User: The target is a type II toxin-antitoxin system HicA family toxin.

Target sequence: MATLKIRDINKALLKKGFFSQESDHTFFYLFVNGQKTSIWTKYSHGEKEIGNPLIAQMASQTKLEKDQFMDLIRCPLSKEKYIDILKNNGHIK

Starting antibody Fv, numbered sequentially along each chain: VH: QVKLVESGGGVVQPGRSLRLSCEASGFTFEDYIMHWVRQAPGKGLEWVAVIGLDSEERYYADSVKGRFTISRDNSKNTVFMQMDSLRAEDTAVYYCHRPLSVFDEYTAYWGQGTLVTVSS VL: DIQMTQSPSTLSASVGDRVTITCRASQSGGISLAWYQQKAGKAPKLLIYKATNLDSGVPSRFSGSGSETDFTLTISSLQPDDVATYYCQQRYLPLWTFGQGTKVEIK

The two are predicted to dock like this:
Amino acid sequence: MATLKIRDINKALLKKGFFSQESDHTFFYLFVNGQKTSIWTKYSHGEKEIGNPLIAQMASQTKLEKDQFMDLIRCPLSKEKYIDILKNNGHIK
Amino acid sequence: QVKLVESGGGVVQPGRSLRLSCEASGFTFEDYIMHWVRQAPGKGLEWVAVIGLDSEERYYADSVKGRFTISRDNSKNTVFMQMDSLRAEDTAVYYCHRPLSVFDEYTAYWGQGTLVTVSS
Amino acid sequence: DIQMTQSPSTLSASVGDRVTITCRASQSGGISLAWYQQKAGKAPKLLIYKATNLDSGVPSRFSGSGSETDFTLTISSLQPDDVATYYCQQRYLPLWTFGQGTKVEIK
Repeated sequence: MATLKIRDINKALLKKGFFSQESDHTFFYLFVNGQKTSIWTKYSHGEKEIGNPLIAQMASQTKLEKDQFMDLIRCPLSKEKYIDILKNNGHIK
Repeated sequence: QVKLVESGGGVVQPGRSLRLSCEASGFTFEDYIMHWVRQAPGKGLEWVAVIGLDSEERYYADSVKGRFTISRDNSKNTVFMQMDSLRAEDTAVYYCHRPLSVFDEYTAYWGQGTLVTVSS
Repeated sequence: DIQMTQSPSTLSASVGDRVTITCRASQSGGISLAWYQQKAGKAPKLLIYKATNLDSGVPSRFSGSGSETDFTLTISSLQPDDVATYYCQQRYLPLWTFGQGTKVEIK
């Protein structure tokens, strides 16, 4: 059973090339080489932590397996490696 | 205490270059995007550029694209702006700005600004 | 191309008046809208973030409302200390755009 703090998610996504946009949710959009990609994720306002259901949803939105998403947030998965995964899987060019 | 100190402003002729620096303290500099914002004398605020947490993601206002380059050195807590091919309309006070982030506990901060005057 | 249109450009009111400043965006950025106050000769100061949240230490007579494209800053009872120019700023990635400003004066 895993949980992630929203603060840690925010920091990790910003370090990995995402930029945030606030609306009815907090959205994060991935930019690569000056271009907005089709990769995004979100969470609801007011959350302090998220559990397995939302972790799985954010993993799917970021085009990762759950364990890869956990590694993205907890640091072992670098920005460069993440971009390679996305390219290899055909999600970005 | 958050502090942003700009330097490098001055008087230059059109077509010349200047490099601005902004030294930051009082926060974990590497965790924040940074902006340059300018204000021409008697005019409003104009956002100029942003740099992401690693120095690869940089974006510019159309008015400066191709002429200005934002950069950062996280080991020195410093953001820079290289200004090339300066024009009279670039005359302004240039502010270093830490914009609002998704971290609820942090507010936006501004330096006191550095004046750049481009005149013949 | 993102544009932020503030109105009015200049506002003159008496102490104690309710003052309303509006900001209209050409593109929706949700609630990613901030209000700044700038007094003559000084750097801007954050008043309101995420459209409605007061920054720490901002007097309660200031309030913000709106979402998407239409936003309002209200001063419920204008005070002499509120003489300043007010700016909205929208984040619509990858750009940040300021309104042209509203100068508030006392009659």

All structures and binding effects discussed here are predictions, not measurements.

Does heavy-chain I33->V with light-chain L93->T strengthen or weaken the complex?

Reply: It is predicted to weaken it greatly. Heavy-chain I33 has no steady contact, but light-chain L93 rests against target F19, S20 and F31. Losing that nonpolar contact may matter, though the variant has no reliable pose to inspect. The start remains the running best.

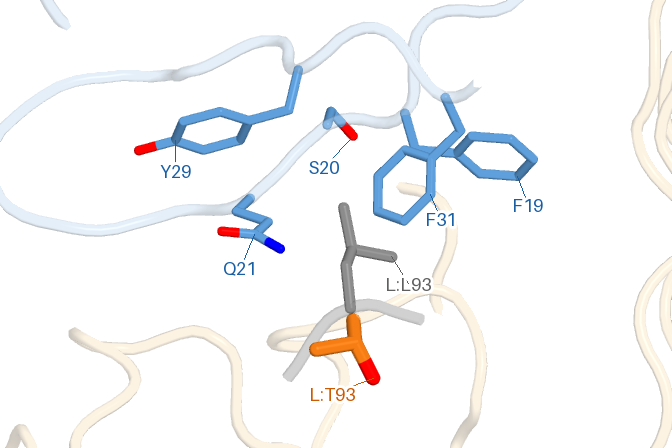
Light-chain L93->T near target F19, S20, Q21 and F31, with the old side chain gray, the new one orange and target residues blue. Throughout, dashed lines are the polar contacts of just the one model drawn; the text goes by what most predictions agree on, which may be fewer bonds.

User: Can heavy-chain D54->Q with light-chain G29->T be regarded as beneficial?

Reply: No, it is predicted to be highly detrimental. Heavy-chain D54 forms a salt bridge with target K79, which neutral glutamine cannot replace, and the light-chain G29 backbone hydrogen-bonds to target Q21. The variant cannot be placed confidently, so the fate of that bond is unclear.

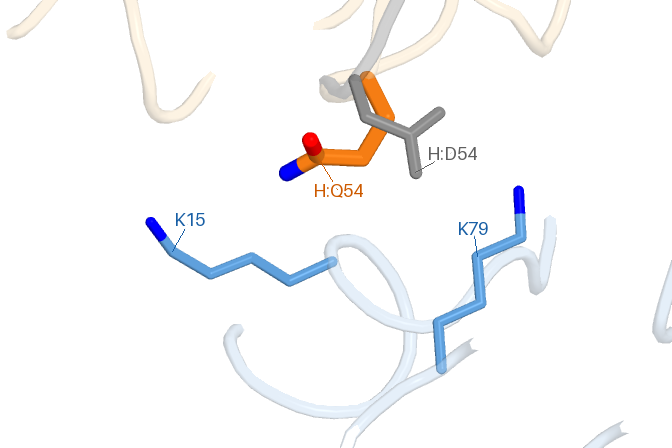
Heavy-chain D54->Q beside target K15 and K79.

User: Does heavy-chain D31->S with light-chain L93->F weaken or strengthen binding?

Reply: It weakens predicted binding. Serine lacks the charge that pairs heavy-chain D31 with target K11, and phenylalanine adds bulk where leucine meets target F19 and F31. Either could be responsible, and no dependable pose emerges.

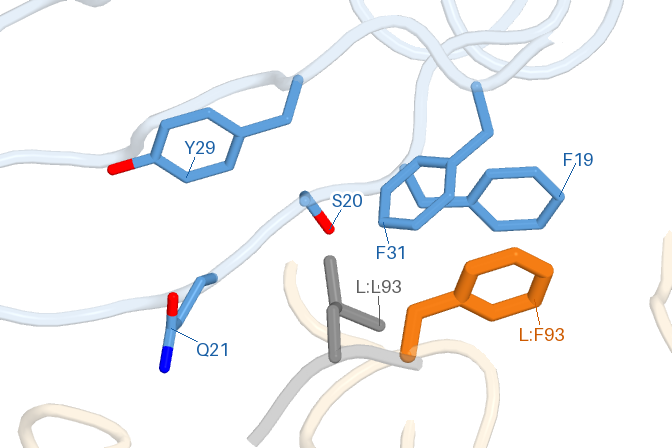
Light-chain L93->F among target F19, S20, Q21 and F31.

User: Is the variant with heavy-chain F103->L and light-chain D55->A a stronger binder?

Reply: Yes, it is predicted to be much stronger and becomes the running best. Leucine keeps the ring's contacts with target N10, K11 and L14 while letting go of target R7, and neighboring heavy-chain V102 now reaches target L14. The smaller side chain may fit this helix better. Light-chain position 55 has no steady contact either way, but could contribute indirectly.

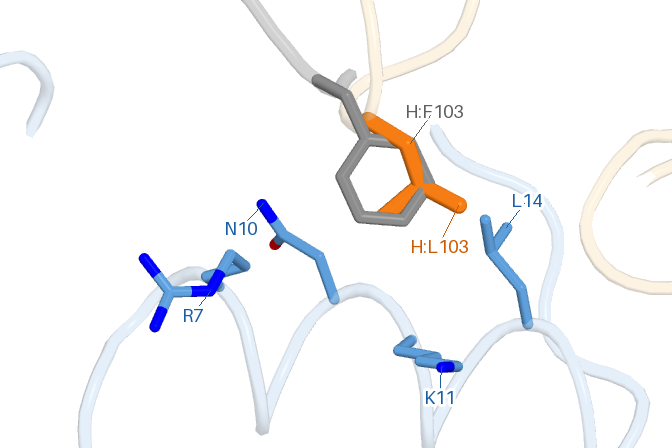
Heavy-chain F103->L beside target R7, N10, K11 and L14.

User: Should I expect heavy-chain S55->G and L103->Y to boost binding?

Reply: No, expect a decline from the running best. Tyrosine touches target K11 and L14 but misses N10, and heavy-chain V102 loses target L14, suggesting that a ring fits less well. Heavy-chain position 55 makes no steady contact, although glycine could loosen its loop.

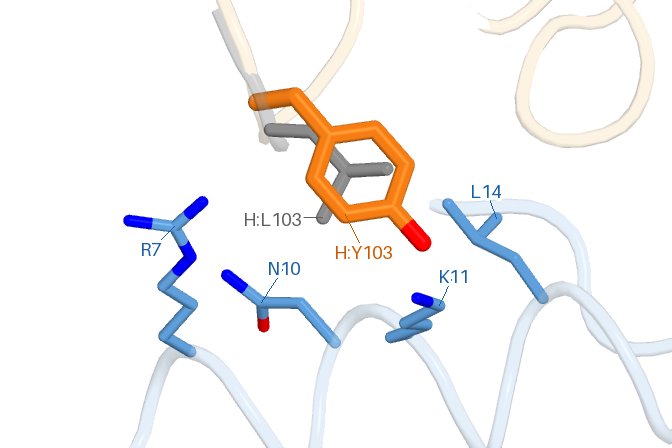
Heavy-chain L103->Y with target R7, N10, K11 and L14.

User: I'm thinking about heavy-chain L53->Y and L103->D. Worth it?

Reply: Probably not; binding is predicted to fall sharply. Tyrosine retains contact with target L14 and K15. Aspartate hydrogen-bonds to target N10 but leaves K11 and L14, while heavy-chain V102 loses target L14 and F28. A charge seems poorly suited to this partly nonpolar patch.

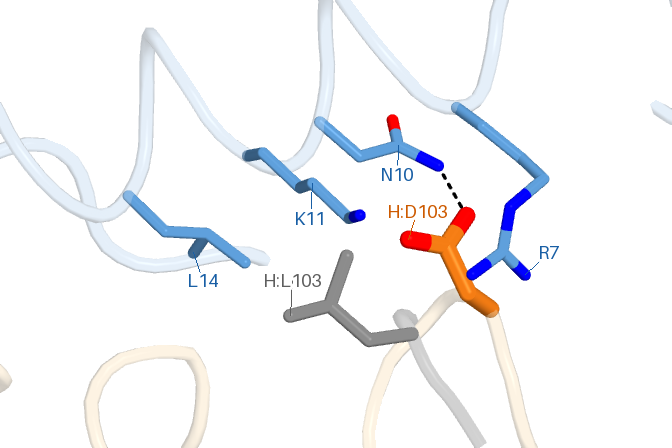
Heavy-chain L103->D near target R7, N10, K11 and L14.

User: Does heavy-chain I33->E with light-chain Y92->H strengthen or weaken the complex?

Reply: It strengthens the modelled complex, and both mutations join the running best. Isoleucine only grazes target F19, whereas glutamate lies against it, perhaps through its longer reach. Histidine gives up a faint contact with target Q21. Elsewhere, light-chain E68 gains a hydrogen bond to target S23, but others to target S20 and Q21 disappear, so the source of the gain is uncertain.

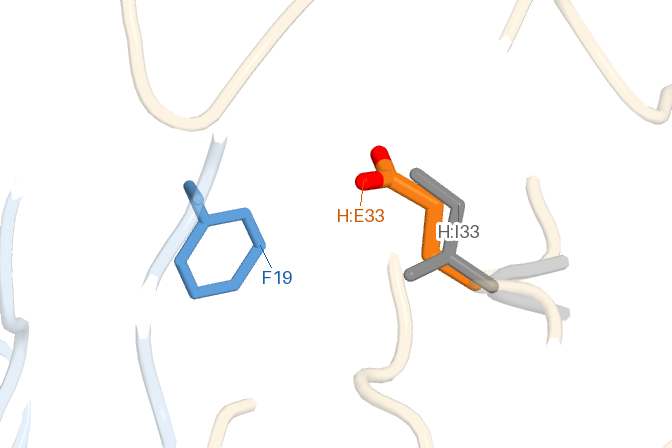
Heavy-chain I33->E beside target F19.

User: Can heavy-chain L53->A, E57->Q and E105->P, with light-chain S32->N, be regarded as beneficial?

Reply: Yes, a benefit is predicted, and all four enter the running best. Proline removes a negative charge near target E22, plausibly easing repulsion, and asparagine rests against that same residue. Alanine keeps target L14 but releases K15, which now forms a salt bridge with heavy-chain E30. Glutamine retains target F19, F31 and the hydrogen bond to the G34 backbone. No mutation can be credited alone.

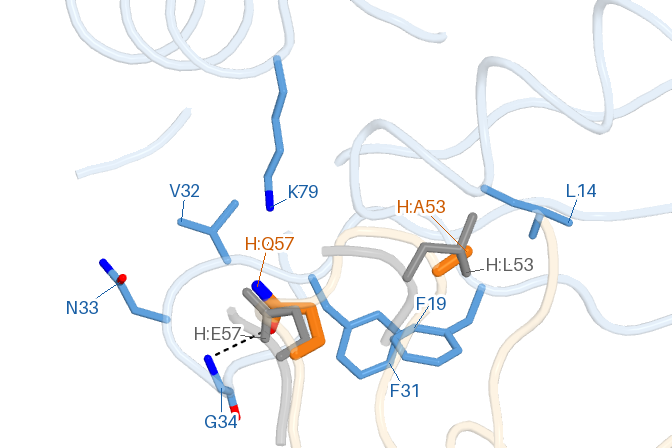
Heavy-chain E57->Q and L53->A with target L14, F19, F31 and G34.

User: Do heavy-chain D31->K and L103->N weaken or strengthen binding?

Reply: They weaken computed binding. Lysine forfeits aspartate's salt bridges with target K11 and K15, and asparagine only brushes target N10, K11 and L14, where leucine sits closely. Both losses plausibly contribute.

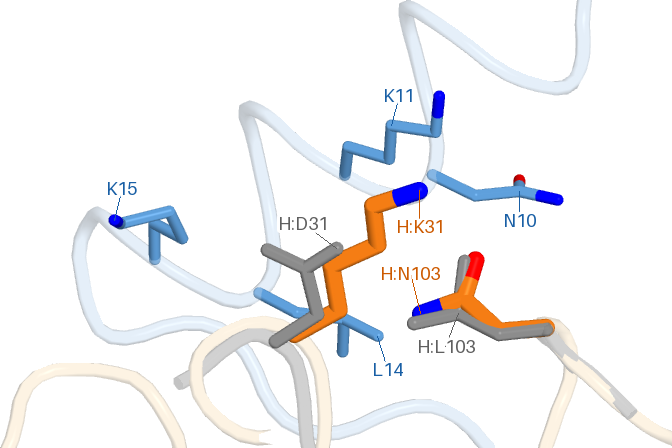
Heavy-chain L103->N and D31->K beside target N10, K11, L14 and K15.

User: Is the variant with heavy-chain A53->V, E56->S and T107->S plus light-chain G29->I a stronger binder?

Reply: No, it is predicted to be far weaker. Heavy-chain S56 reduces a salt bridge with target K79 to a hydrogen bond. Light-chain positions 29 and 31 lose backbone hydrogen bonds to target Q21 and E22, suggesting that isoleucine distorts their loop. Valine adds contact with target K15, while heavy-chain position 107 stays out of steady contact.

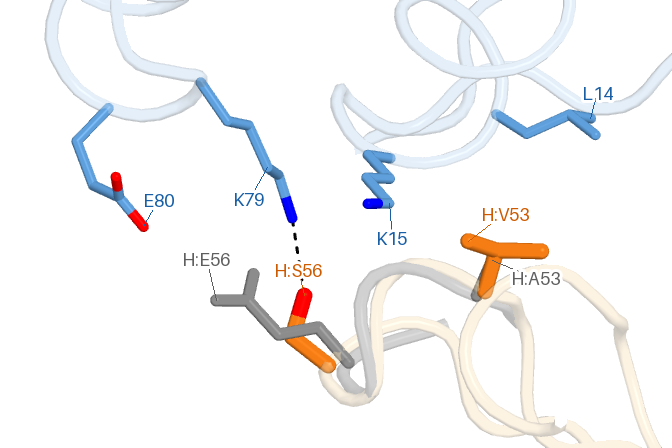
Heavy-chain A53->V and E56->S near target L14, K15, K79 and E80.

User: Should I expect heavy-chain L103->F with light-chain L93->F to boost binding?

Reply: No, expect a steep decline. Both rings touch more of the target: heavy-chain F103 adds R7, and light-chain F93 adds S20, F31 and K36. However, heavy-chain V102 loses target S20, and light-chain R91 loses its hold on target Q21. The extra bulk may displace useful neighbors.

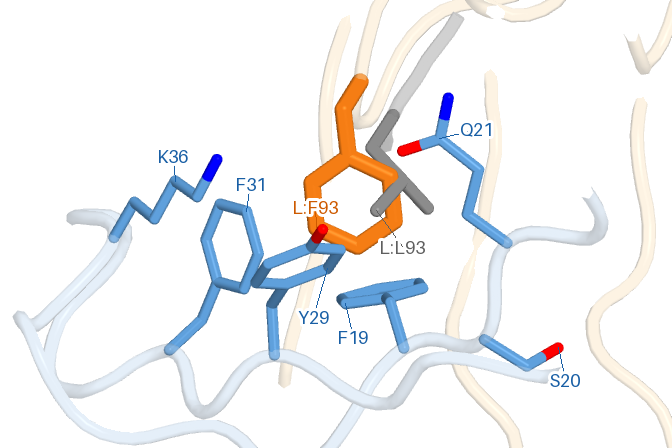
Light-chain L93->F among target F19, S20, Q21, Y29, F31 and K36.

User: I'm considering heavy-chain V102->L and L103->E with light-chain R91->N and L93->Q. Worth it?

Reply: Probably not; predicted binding drops greatly. In the running best, the heavy-chain pair covers a target patch including N10, L14 and F28, light-chain R91 hydrogen-bonds to target S20 and Q21, and light-chain L93 meets target F19 and Y29. Making both leucines polar may be costly, but there is no trustworthy pose to confirm it.

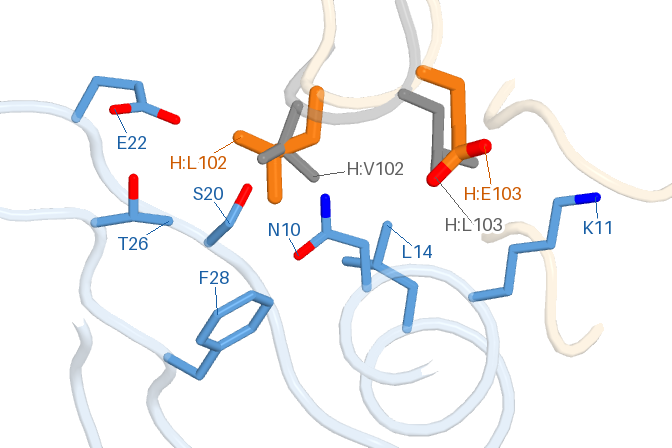
Heavy-chain V102->L and L103->E near target N10, K11, L14, S20 and F28.

User: Does heavy-chain A53->V with light-chain G30->K, L93->E and P94->W strengthen or weaken the complex?

Reply: It is predicted to do neither, so the running best stands. Glutamate trades leucine's contacts for target F31 and a salt bridge with target K36. Tryptophan keeps proline's partners, target F19 and F31, valine adds target K15, and lysine hardly reaches the target. Gains and losses may cancel.

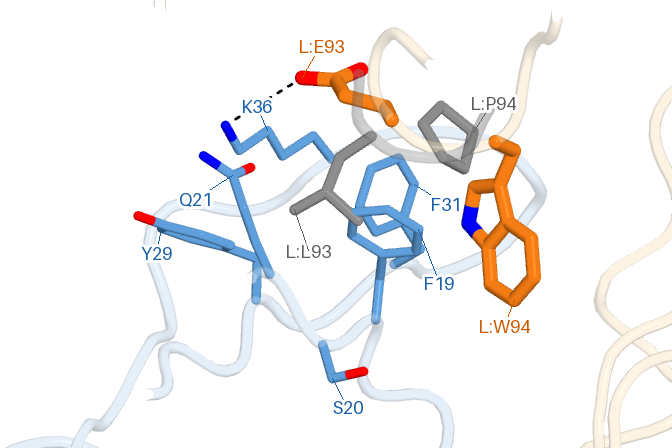
Light-chain L93->E and P94->W beside target F19, Y29, F31 and K36.

User: Can heavy-chain G52->E and Y59->F be regarded as beneficial?

Reply: No, they are predicted to be detrimental. Phenylalanine preserves tyrosine's contacts with target F19, F31 and G34. Glutamate gains target F19 and a salt bridge to target K79, but heavy-chain E33 and A53 lose target F19 and L14, respectively. A side chain in glycine's place may crowd them.

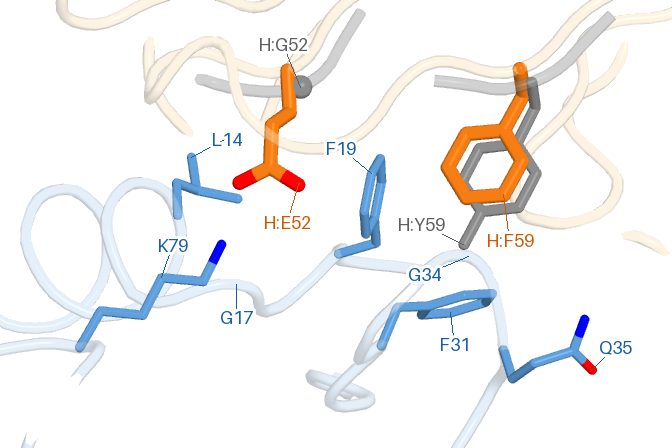
Heavy-chain Y59->F and G52->E with target L14, F19, F31, G34 and K79.

User: Do heavy-chain G52->L and Q57->F weaken or strengthen binding?

Reply: They greatly weaken predicted binding. Leucine meets target G17 and F19, and again heavy-chain E33 and A53 lose their contacts, consistent with crowding. Phenylalanine stays against target F19 and F31 but lacks glutamine's hydrogen bond to the target G34 backbone.

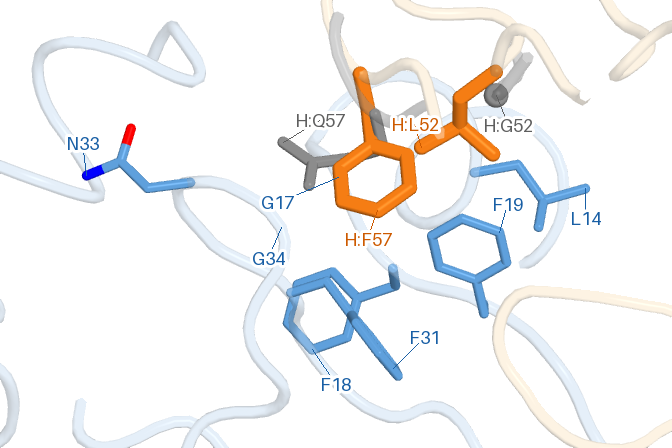
Heavy-chain Q57->F and G52->L near target G17, F19, F31 and G34.

User: Is the variant with heavy-chain A53->M and light-chain P94->M a stronger binder?

Reply: No, it is modelled as much weaker. Both methionines keep their predecessors' contacts. Heavy-chain M53 also reaches target K15, which loses its salt bridge with heavy-chain E30. Competition for that lysine may contribute, though the contacts do not readily explain so large a drop.

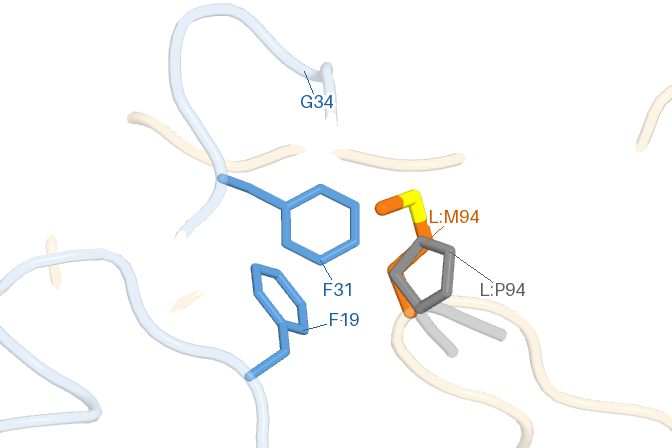
Light-chain P94->M beside target F19, F31 and G34.

User: Should I expect heavy-chain D54->W with light-chain N32->K to boost binding?

Reply: No, expect a large decline. Tryptophan leans on target K15, and target K79 loses its salt bridges with both heavy-chain D54 and E56, a likely cost. The new lysine only skims target E22 despite their opposite charges.

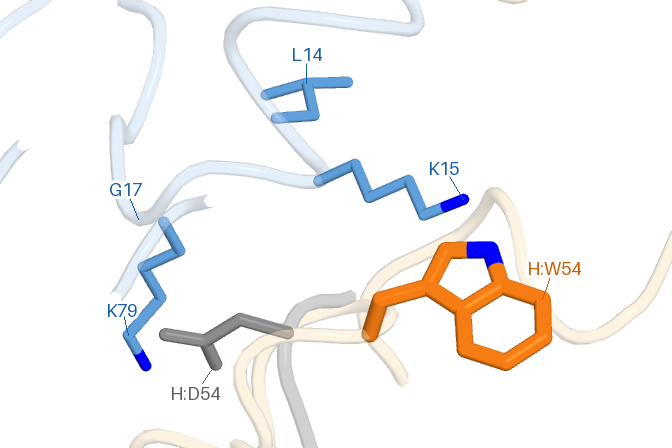
Heavy-chain D54->W near target L14, K15, G17 and K79.

User: I'm thinking about light-chain G29->E and H92->I. Worth it?

Reply: Not for binding; no change is expected, and neither mutation is kept. Glutamate preserves the hydrogen bond to target Q21, which comes from the backbone, while isoleucine replaces a histidine that scarcely contacts the target.

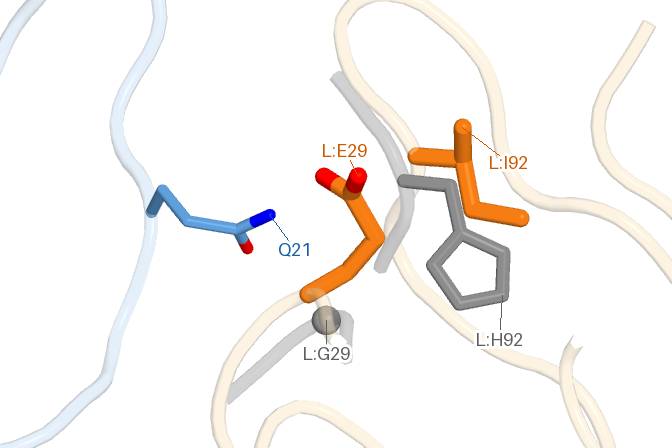
Light-chain G29->E and H92->I beside target Q21.

User: Which design is best overall, and what does this target want from a binder?

Reply: The best carries heavy-chain I33->E, L53->A, E57->Q, F103->L and E105->P, with light-chain S32->N, D55->A and Y92->H. It has a confidently modelled interface and is predicted to bind far better than the start.

Its sequence: VH: QVKLVESGGGVVQPGRSLRLSCEASGFTFEDYEMHWVRQAPGKGLEWVAVIGADSEQRYYADSVKGRFTISRDNSKNTVFMQMDSLRAEDTAVYYCHRPLSVLDPYTAYWGQGTLVTVSS VL: DIQMTQSPSTLSASVGDRVTITCRASQSGGINLAWYQQKAGKAPKLLIYKATNLASGVPSRFSGSGSETDFTLTISSLQPDDVATYYCQQRHLPLWTFGQGTKVEIK

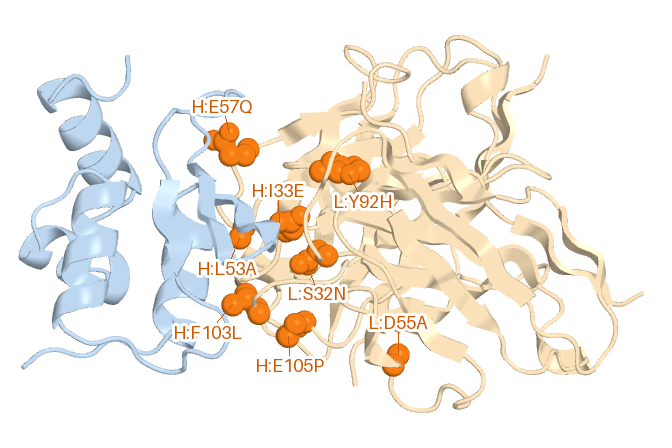
The whole final complex, with the target pale blue, the binder pale orange and side chains that differ from the start as orange spheres.

Because every variant combines mutations, preferences at single positions are inferences. The predictions favor acidic side chains facing the target's lysines: heavy-chain E30 and D31 at the helix bearing K11 and K15, and heavy-chain D54 and E56 at K79. Near target E22, they favor light-chain K50 and an uncharged heavy-chain position 105.

They also favor modest nonpolar side chains, heavy-chain A53, V102 and L103, over the target patch around N10, L14 and F28. Target F19 is surrounded by heavy-chain E33, Q57 and Y59 and light-chain L93 and P94, with heavy-chain G52 apparently leaving room. Light-chain G29, I31 and R91 supply hydrogen bonds along target S20 to E22.

Some variation appears tolerable, including glutamate at light-chain 29, or light-chain E93 alongside W94. The predictions argue against removing the lysine-facing acids, replacing heavy-chain G52, putting aromatic or polar residues at heavy-chain 103, or placing threonine or isoleucine at light-chain 29. They also disfavor phenylalanine at light-chain 93, where extra contact seems to come at its neighbors' expense.